Scientist: The target is a phage tail assembly protein from Brevundimonas: MSDDAQTAEKKRLTVNVPLDTAIMRGKQEIKSLTLRKPKGGALSGVKTVDLLNLDLVAASKVVPRISSPRITAQEFLDMEAEDCVAVAGEVAAFLLQKRQKVEHGLEA

The starting antibody Fv, with each chain numbered sequentially, is: VH: QVQLQESGAGLVKPSETLSLTCGVAGGSIRNYAWSWIRQPPGKGLEWIGEILQGEVKNYNPSLKSRVTISVDTSKSQFSLKLSSVTAADTAVYYCARLPFGRMDPGEDDYWGQGTLVTVSS VL: DIQMTQSPSILSASVGDRVTITCRASQSVYDGLAWYQQKPGKAPTLVIYDASNLQSGVPSRFSGTESGTEFTLTISSLQPDDFATYYCQQGFSHPYTFGQGTKLEIK

Structure prediction before any mutation:
């Protein structure tokens, strides 16, 4: 058993995204978001190409479905631009995740 | 069709650790958020915490120092440990998949039947 | 923590009545609100999710509405099976707090 055989189980299911500027909910602060790896259903009504291009409107439809704590589309769009891009970038990264299984055939 | 079943000791001595397991039948444990909730006899419901996608743990701040939630994917189970219990921890304990973590419209919620845990000298 | 305040604590009503139970959040939870029914000795069962969506298998006499931070569960014509305790829960911000409950009793 090599580390490559375990890549599928090590595929990232969540990512924590620190926010440079907290989302404020009364006296409470949200200083980071944990995003869950979306399945196909979580992308319903959203074009993957838009997510891959960091389209913030597209991200604003998906992020509420996958974030913990849950945030609204408006809360996402009201974040500082650099935080929006960081979050949207991690959504895109989930879509680009490739299983690293059985690559050994290419080493020769 | 997902089914949840709590198991564990129904009687725990003060200062010891309460330990419960929830068996998950008919579904994948790593694809969802799984919660523990409790209800003292004759009283309301309190959310204890959750484990998200088998990885990320979120706990009620009121209990955070005493709570551990964990998952065993090979057994399709998730667990609750509550340390340093007192009589105030006597409650019916439920495991659940709550409606708040739905990623798509086809998801559903589920509750176990609950198990009473009594903390008594 | 977001406080969920239910009213009334106890509601006495007759079969056929229209009843309304209210839950108020101490700050915005948007539509992150669920309503549960609980009968003695049983786990809660979901009635309404996302503030206004009827759970599959729940009779259409149940409905949920929201206005700002105030949420309302309505039973349009009360049936014998509806006598139970009802709880709201917000699922927007951790911890996912419950209201204190409303016991719906037969008059």
């Amino acid at each position: 058993m090599s580390d490559d055989a375990q890549t599928a189980e090590k595929k990232r299911l969540t990512v924590n995204v620190p926010l440079d500027t907290a989302i404020m909910r009364g006296k409470q602060e949200i200083k980071s978001l944990t995003l869950r790896k979306p399945k196909g259903g979580a992308l319903s009504g959203v074009k993957t190409v838009d997510l891959l291009n960091l389209d913030l409107v597209a991200a604003s439809k998906v992020v509420p479905r996958i974030s913990s704590p849950r945030i609204t589309a408006q809360e996402f769009l009201d974040m500082e631009a650099e935080d929006c891009v960081a979050v949207a970038g991690e959504v895109a990264a989930f879509l680009l995740q490739k299983r690293q299984k059985v690559e050994h055939g290419l080493e020769a | 069709q997902v089914q949840l079943q709590e198991s564990g000791a129904g009687l725990v001595k003060p200062s010891e650790t309460l330990s419960l397991t929830c068996g998950v039948a008919g579904g994948s444990i790593r694809n969802y958020a799984w919660s523990w909730i409790r209800q003292p006899p004759g009283k309301g419901l309190e959310w204890i915490g959750e484990i998200l996608q088998g990885e990320v743990k979120n706990y009620n701040p009121s209990l955070k120092s005493r709570v551990t939630i964990s998952v065993d994917t090979s057994k399709s189970q998730f667990s609750l440990k509550l340390s340093s219990v007192t009589a105030a921890d006597t409650a019916v304990y439920y495991c659940a998949r709550l409606p708040f973590g739905r990623m798509d419209p086809g998801e559903d919620d589920y509750w176990g039947q609950g198990t009473l845990v009594t903390v008594s000298s | 923590d977001i406080q969920m305040t239910q009213s009334p604590s106890i509601l006495s009503a007759s079969v056929g009545d229209r009843v309304t139970i209210t839950c108020r959040a101490s700050q915005s939870v948007y539509d992150g609100l669920a309503w549960y029914q609980q009968k003695p000795g049983k786990a809660p069962t979901l009635v309404i999710y996302d503030a206004s969506n009827l759970q599959s298998g729940v009779p259409s006499r149940f409905s949920g509405t929201e206005s700002g931070t105030e949420f309302t569960l309505t039973i349009s014509s009360l049936q014998p099976d509806d006598f139970a305790t009802y709880y709201c829960q917000q699922g927007f911000s951790h911890p996912y707090t419950f209201g204190q409950g409303t016991k719906l009793e037969i008059k």

Colleague: All structures and outcomes here are computed predictions, not measurements.

Scientist: What does heavy-chain R102G/light-chain D31W do?

Colleague: The modelled interaction gets much weaker. In the parent, CDR-L1 Asp31 forms a salt bridge with target Arg70, and CDR-H3 Arg102 grazes target Arg65. Tryptophan cannot replace that charge pairing, but the variant has no reliable placement, so the cause is uncertain.

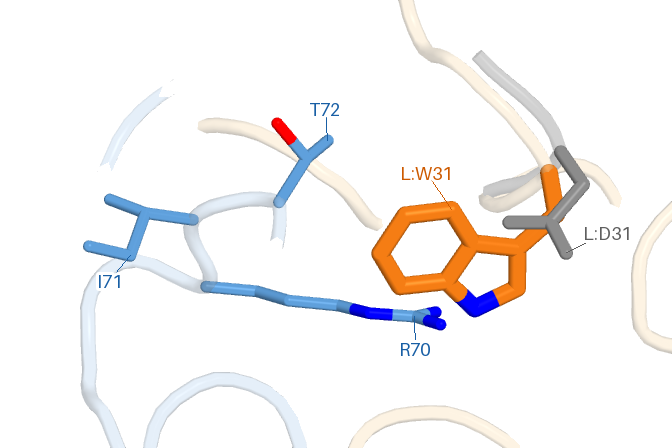
Light-chain D31W is overlaid on the parent's pose, with the old side chain gray, the new one orange, and target Arg70, Ile71 and Thr72 blue. Only one of the repeated predictions is pictured each time, with dashes for its possible hydrogen bonds; some don't hold up in repeat predictions, and the text doesn't count them.

Scientist: And heavy-chain L52D/light-chain F92Y?

Colleague: The predicted effect is strongly negative. CDR-H2 Leu52 originally rests against target Arg36, and CDR-L3 Phe92 against target Arg25, Arg70 and Thr72. Added polarity may disturb that packing, though the new pose is too uncertain to tell.

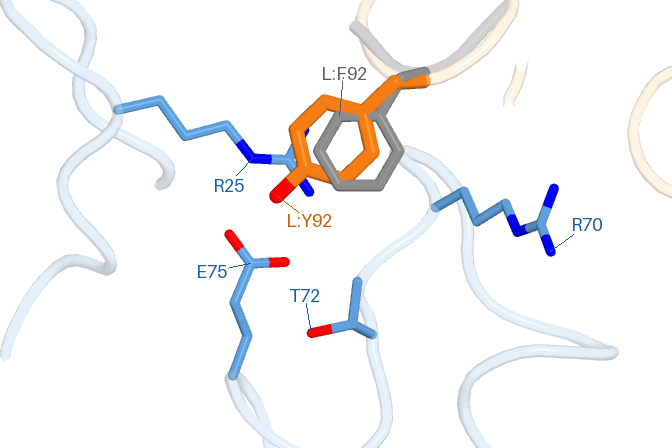
Light-chain F92Y is overlaid on the parent's pose beside target Arg25, Arg70, Thr72 and Glu75.

Scientist: What about heavy-chain D104E/light-chain G91D?

Colleague: The modelled interface improves greatly, and this becomes the parent. In CDR-H3, Asp104 only packs against target Gly41, whereas the longer Glu104 adds a salt bridge to target Arg36 and a hydrogen bond to target Ala42's backbone. In CDR-L3, Asp91 pairs with target Arg70 where glycine has no steady contact. Both acids plausibly help, but the pose also shifts, bringing heavy-chain Phe100 against target Thr14 and Thr34.

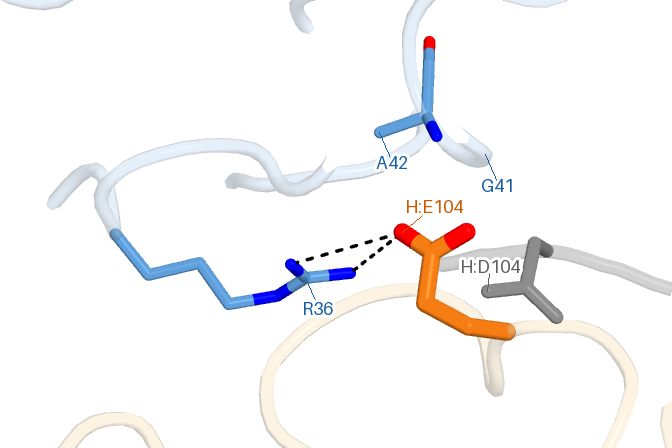
Heavy-chain D104E is shown with target Arg36, Gly41 and Ala42.

Scientist: How does heavy-chain E50H/light-chain Y30H fare?

Colleague: The modelled interaction is essentially unchanged, so the parent stays. Each histidine behaves like its predecessor: CDR-H2 position 50 brushes target Ser68, and CDR-L1 position 30 lies against target Thr72.

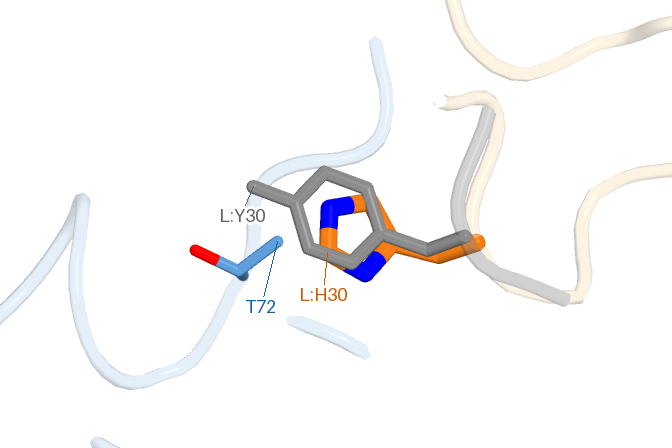
Light-chain Y30H appears beside target Thr72.

Scientist: And heavy-chain N31G/L52I?

Colleague: The modelled interaction gets stronger, and both edits carry forward. In CDR-H2, Leu52 contacts target Thr34, while Ile52 also covers target Thr14, perhaps because its branching fits better. In CDR-H1, glycine drops asparagine's glancing contacts with target Arg36, Lys37 and Lys39. Neighbouring heavy-chain Arg30 gains a hydrogen bond to target Lys11's backbone. Either edit could be responsible.

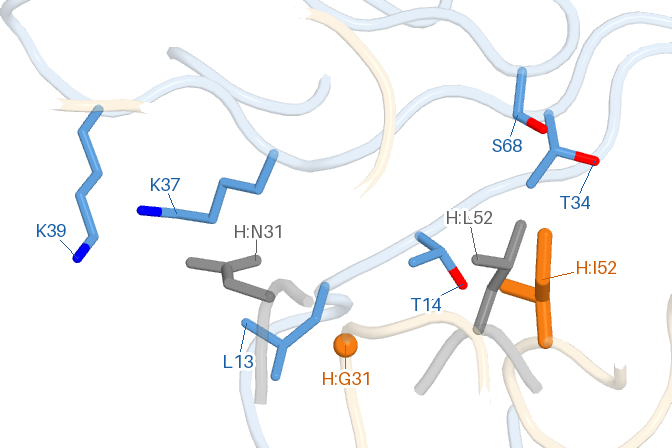
Heavy-chain N31G/L52I is drawn with target Leu13, Thr14, Thr34 and Lys39.

Scientist: What happens with heavy-chain G31R/light-chain D50E?

Colleague: The modelled interface deteriorates sharply. Unlike glycine, heavy-chain Arg31 packs against target Leu13 and Lys39, but it brings positive charge near target Arg36 and Lys39. In CDR-L2, glutamate loses Asp50's salt bridge to target Arg70. Repulsion and the lost pairing probably outweigh the extra packing.

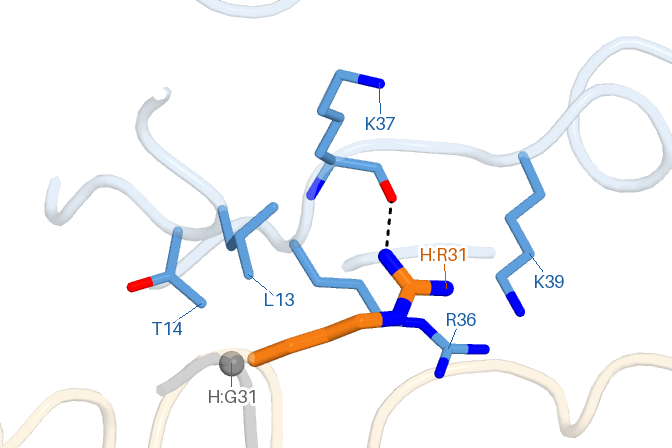
Heavy-chain G31R is shown with target Leu13, Arg36 and Lys39.

Scientist: And light-chain Y30D alone?

Colleague: The predicted effect is positive, making this the parent. Tyrosine and aspartate both sit against target Thr72, so the contacts don't explain it. Negative charge may suit a region containing target Arg25 and Arg70.

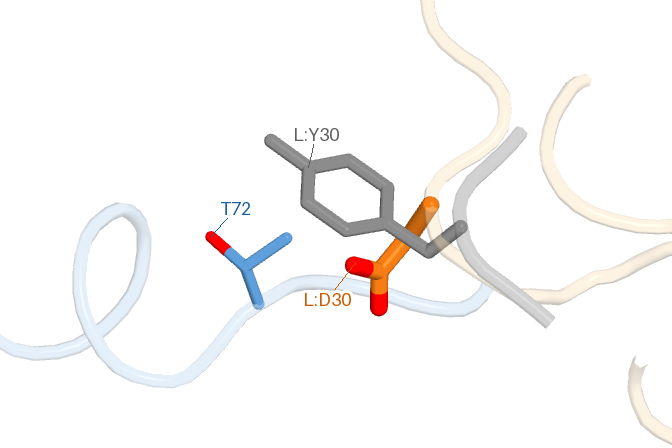
Light-chain Y30D appears beside target Thr72.

Scientist: What about heavy-chain F100D, in CDR-H3?

Colleague: That makes the modelled interaction far weaker. Phe100 nestles among target Thr14, Thr34, Leu35, Arg36, Ser67 and Ser68, while aspartate only skims target Arg36 and Arg70. Heavy-chain Glu104 also loses its salt bridge. Even on this basic target, charge apparently cannot replace the ring's broad packing.

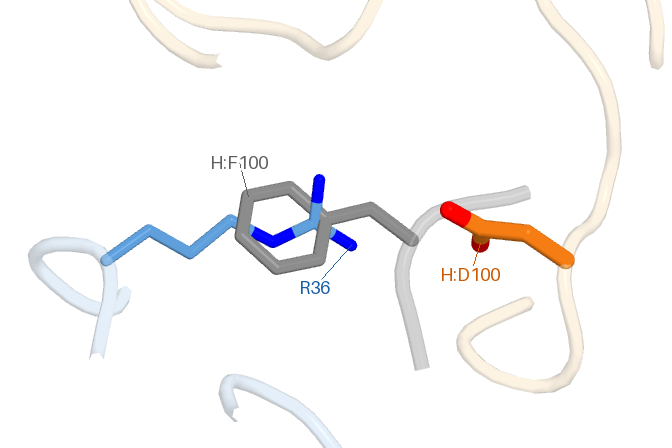
Heavy-chain F100D is shown near target Arg36, with the parent overlaid on the new pose.

Scientist: And heavy-chain F100I/light-chain F92N?

Colleague: There is a large negative predicted effect. Heavy-chain Ile100 holds only target Arg36. Light-chain Asn92 makes backbone hydrogen bonds to target Arg25 and Arg70 but loses phenylalanine's packing on them and on target Ile71 and Thr72. This suggests that backbone bonding cannot make up for lost aromatic surface.

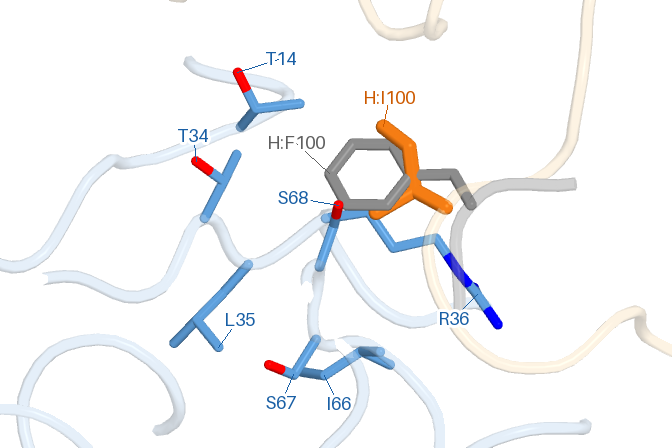
Heavy-chain F100I is drawn with target Thr14, Thr34, Leu35, Arg36 and Ser68.

Scientist: How about heavy-chain F100H/R102D?

Colleague: The modelled interface deteriorates severely. The parent's Arg102 hydrogen-bonds through its backbone to target Arg36 and Arg65, alongside Phe100's packing. A more polar ring and a reversed charge may unsettle this loop, but there is no dependable pose to confirm it.

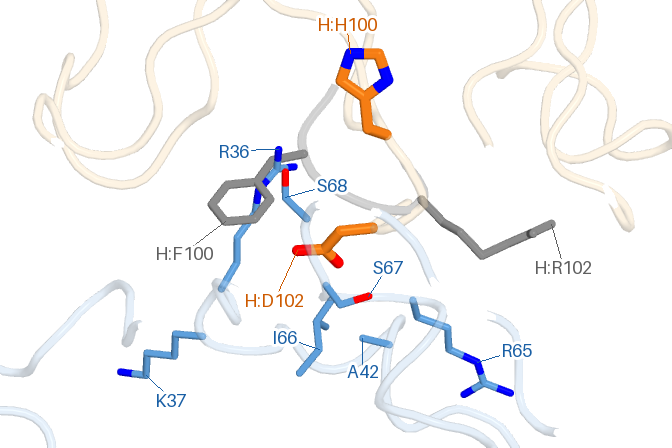
Heavy-chain F100H/R102D appears with target Arg36, Arg65, Ser67 and Ser68.

Scientist: What does heavy-chain R30D/R102S do?

Colleague: The modelled interaction gets weaker. In CDR-H1, Asp30 gains a salt bridge to target Lys10 but gives up arginine's packing on target Lys10 and Leu13 and its bond to target Lys11. Ser102 keeps the backbone bonds and the packing against target Arg65. The visible losses lie at position 30, though neither edit is isolated.

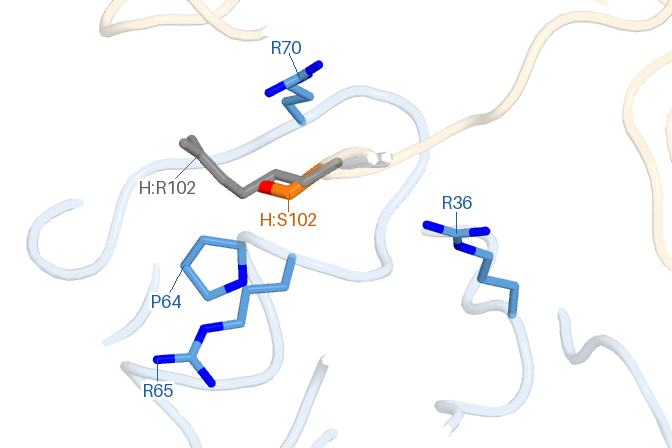
Heavy-chain R102S is shown with target Arg36, Pro64, Arg65 and Arg70.

Scientist: And heavy-chain R30V/light-chain S93D?

Colleague: Its predicted effect is negative. In CDR-L3, Asp93 replaces serine's hydrogen bond to target Arg25 with a salt bridge. Heavy-chain Val30, however, retains only target Leu13, and losing arginine's reach may cost more than the bridge returns.

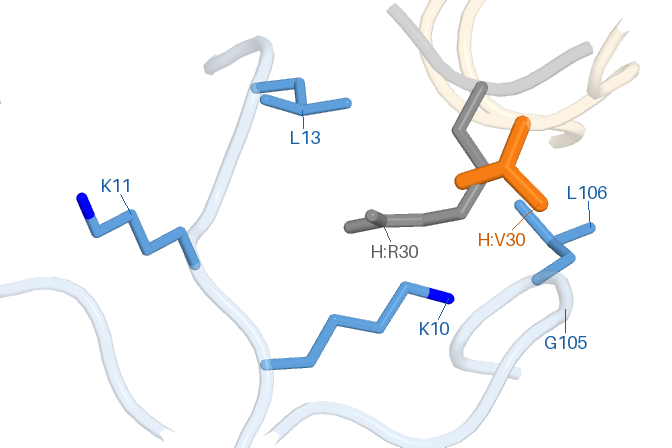
Heavy-chain R30V is drawn with target Lys10, Lys11 and Leu13.

Scientist: What about heavy-chain R102W/E107R, both in CDR-H3?

Colleague: The modelled interaction weakens greatly. Trp102 stays on target Arg65 but loses the backbone bond to target Arg36. Position 107, previously without a steady contact, now puts positive charge near that same Arg36, so both edits may loosen the hold there.

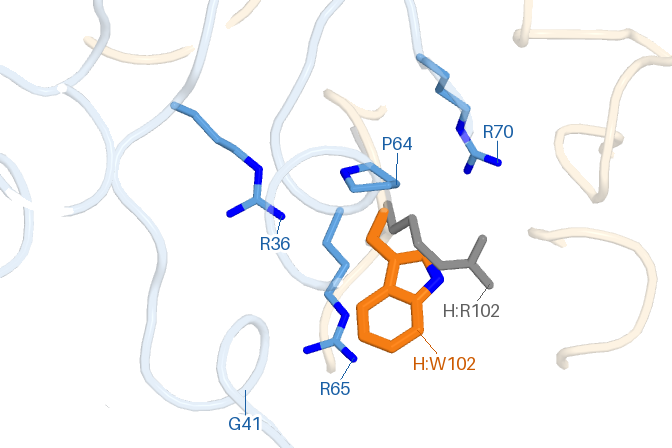
Heavy-chain R102W appears with target Arg36, Pro64, Arg65 and Arg70.

Scientist: And light-chain D30L/S93Y?

Colleague: The modelled interface deteriorates markedly. Leu30 removes the negative charge and hardly reaches target Thr72, while Tyr93 leans on target Arg25 without serine's hydrogen bond. Small polar side chains may suit this pair of sites better.

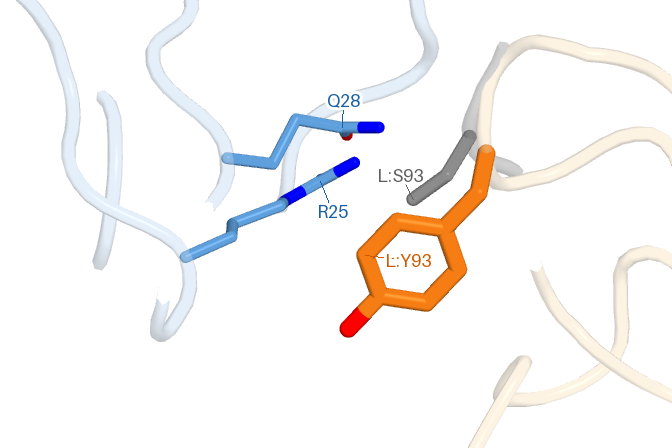
Light-chain S93Y is shown with target Arg25 and Gln28.

Scientist: How does heavy-chain R30I/R102G fare?

Colleague: The predicted effect is heavily negative. Ile30, like valine, keeps only target Leu13. Gly102 preserves the backbone bonds but no longer packs against target Arg65, and may make the loop too flexible. A new salt bridge from heavy-chain Glu107 to target Arg36 does not compensate.

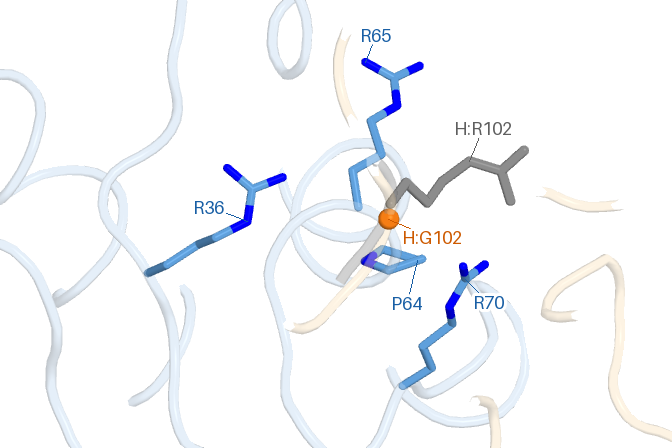
Heavy-chain R102G is drawn with target Arg36, Pro64, Arg65 and Arg70.

Scientist: And heavy-chain E104D/light-chain G32Y?

Colleague: The modelled interaction becomes much weaker. Heavy-chain Asp104 seems too short to keep glutamate's bonds to target Arg36 and Ala42. In CDR-L1, Tyr32 presses on target Arg70, which glycine only grazes, and hydrogen-bonds to target Ile71's backbone. Yet light-chain Asp31 loses its salt bridge to that arginine, possibly through crowding.

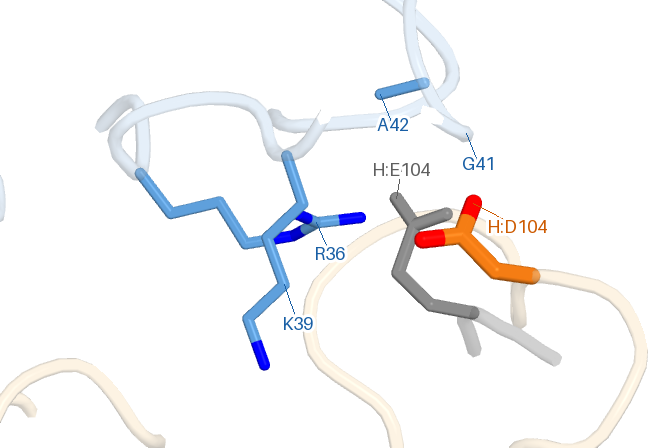
Heavy-chain E104D appears with target Arg36, Lys39, Gly41 and Ala42.

Scientist: What about heavy-chain F100W/R102P?

Colleague: The modelled interface deteriorates. Trp100 keeps most of phenylalanine's contacts, missing target Ser67. Pro102 packs against target Pro64, Arg65 and Arg70 but loses the backbone bond to Arg65, consistent with proline lacking an amide hydrogen. The retained aromatic packing may be why this loss is milder than in other position 100 variants.

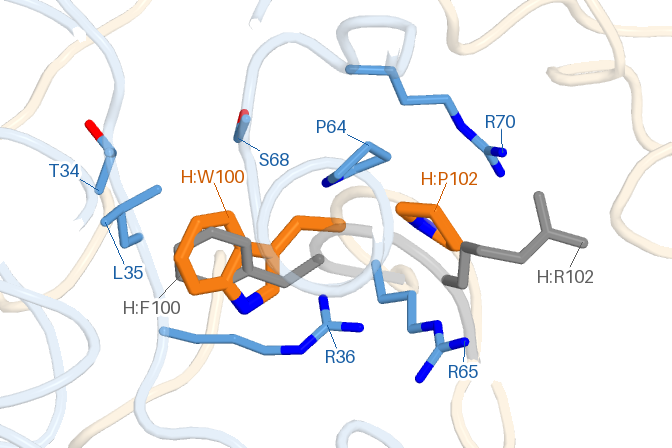
Heavy-chain F100W/R102P is shown with target Thr34, Arg36, Pro64, Arg65 and Arg70.

Scientist: And light-chain D91E/F92Y?

Colleague: Here the predicted effect is negative. The longer Glu91 loses the salt bridge to target Arg70. Tyr92 adds hydrogen bonds to target Arg25 and Glu75 but lets go of target Ile71 and Thr72, apparently a poor exchange overall.

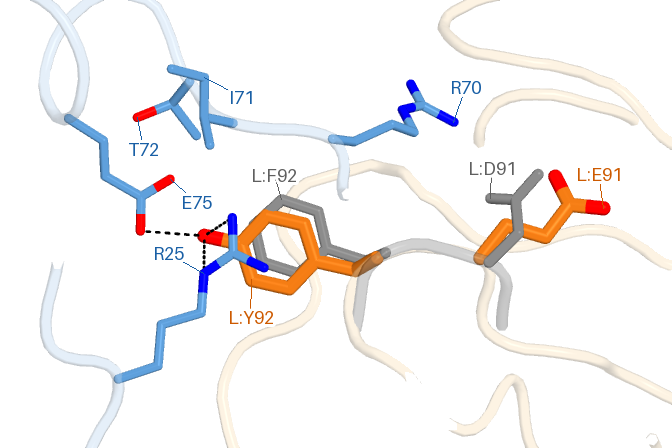
Light-chain D91E/F92Y is drawn with target Arg25, Arg70, Ile71, Thr72 and Glu75.

Scientist: Which variant ranks best overall?

Colleague: The one carrying heavy-chain N31G/L52I/D104E and light-chain Y30D/G91D. Its interface is confidently predicted, and its modelled interaction is far stronger than the start's: VH: QVQLQESGAGLVKPSETLSLTCGVAGGSIRGYAWSWIRQPPGKGLEWIGEIIQGEVKNYNPSLKSRVTISVDTSKSQFSLKLSSVTAADTAVYYCARLPFGRMEPGEDDYWGQGTLVTVSS VL: DIQMTQSPSILSASVGDRVTITCRASQSVDDGLAWYQQKPGKAPTLVIYDASNLQSGVPSRFSGTESGTEFTLTISSLQPDDFATYYCQQDFSHPYTFGQGTKLEIK

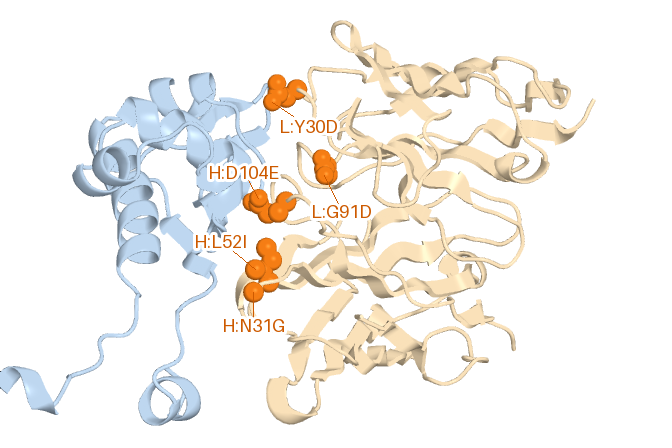
The whole complex shows the target in pale blue and the binder in pale orange, with side chains that differ from the start as orange spheres.

Scientist: So what does this target want from a binder?

Colleague: The predictions favor acids of the right length at its arginines: glutamate at heavy-chain 104 for target Arg36, and aspartates at light-chain 31, 50 and 91 around target Arg70. They also favor aspartate at light-chain 30 and phenylalanine for broad packing at heavy-chain 100 and light-chain 92. On the heavy chain, Arg30 supplies reach, Ile52 branched packing, and Arg102 both packing and backbone bonds, though these preferences rest on paired edits.

They argue against shrinking those aromatic side chains, adding positive charge at heavy-chain 31 or 107 near target Arg36, putting bulky rings at light-chain 31, 32 or 93, or trading established packing for a new salt bridge.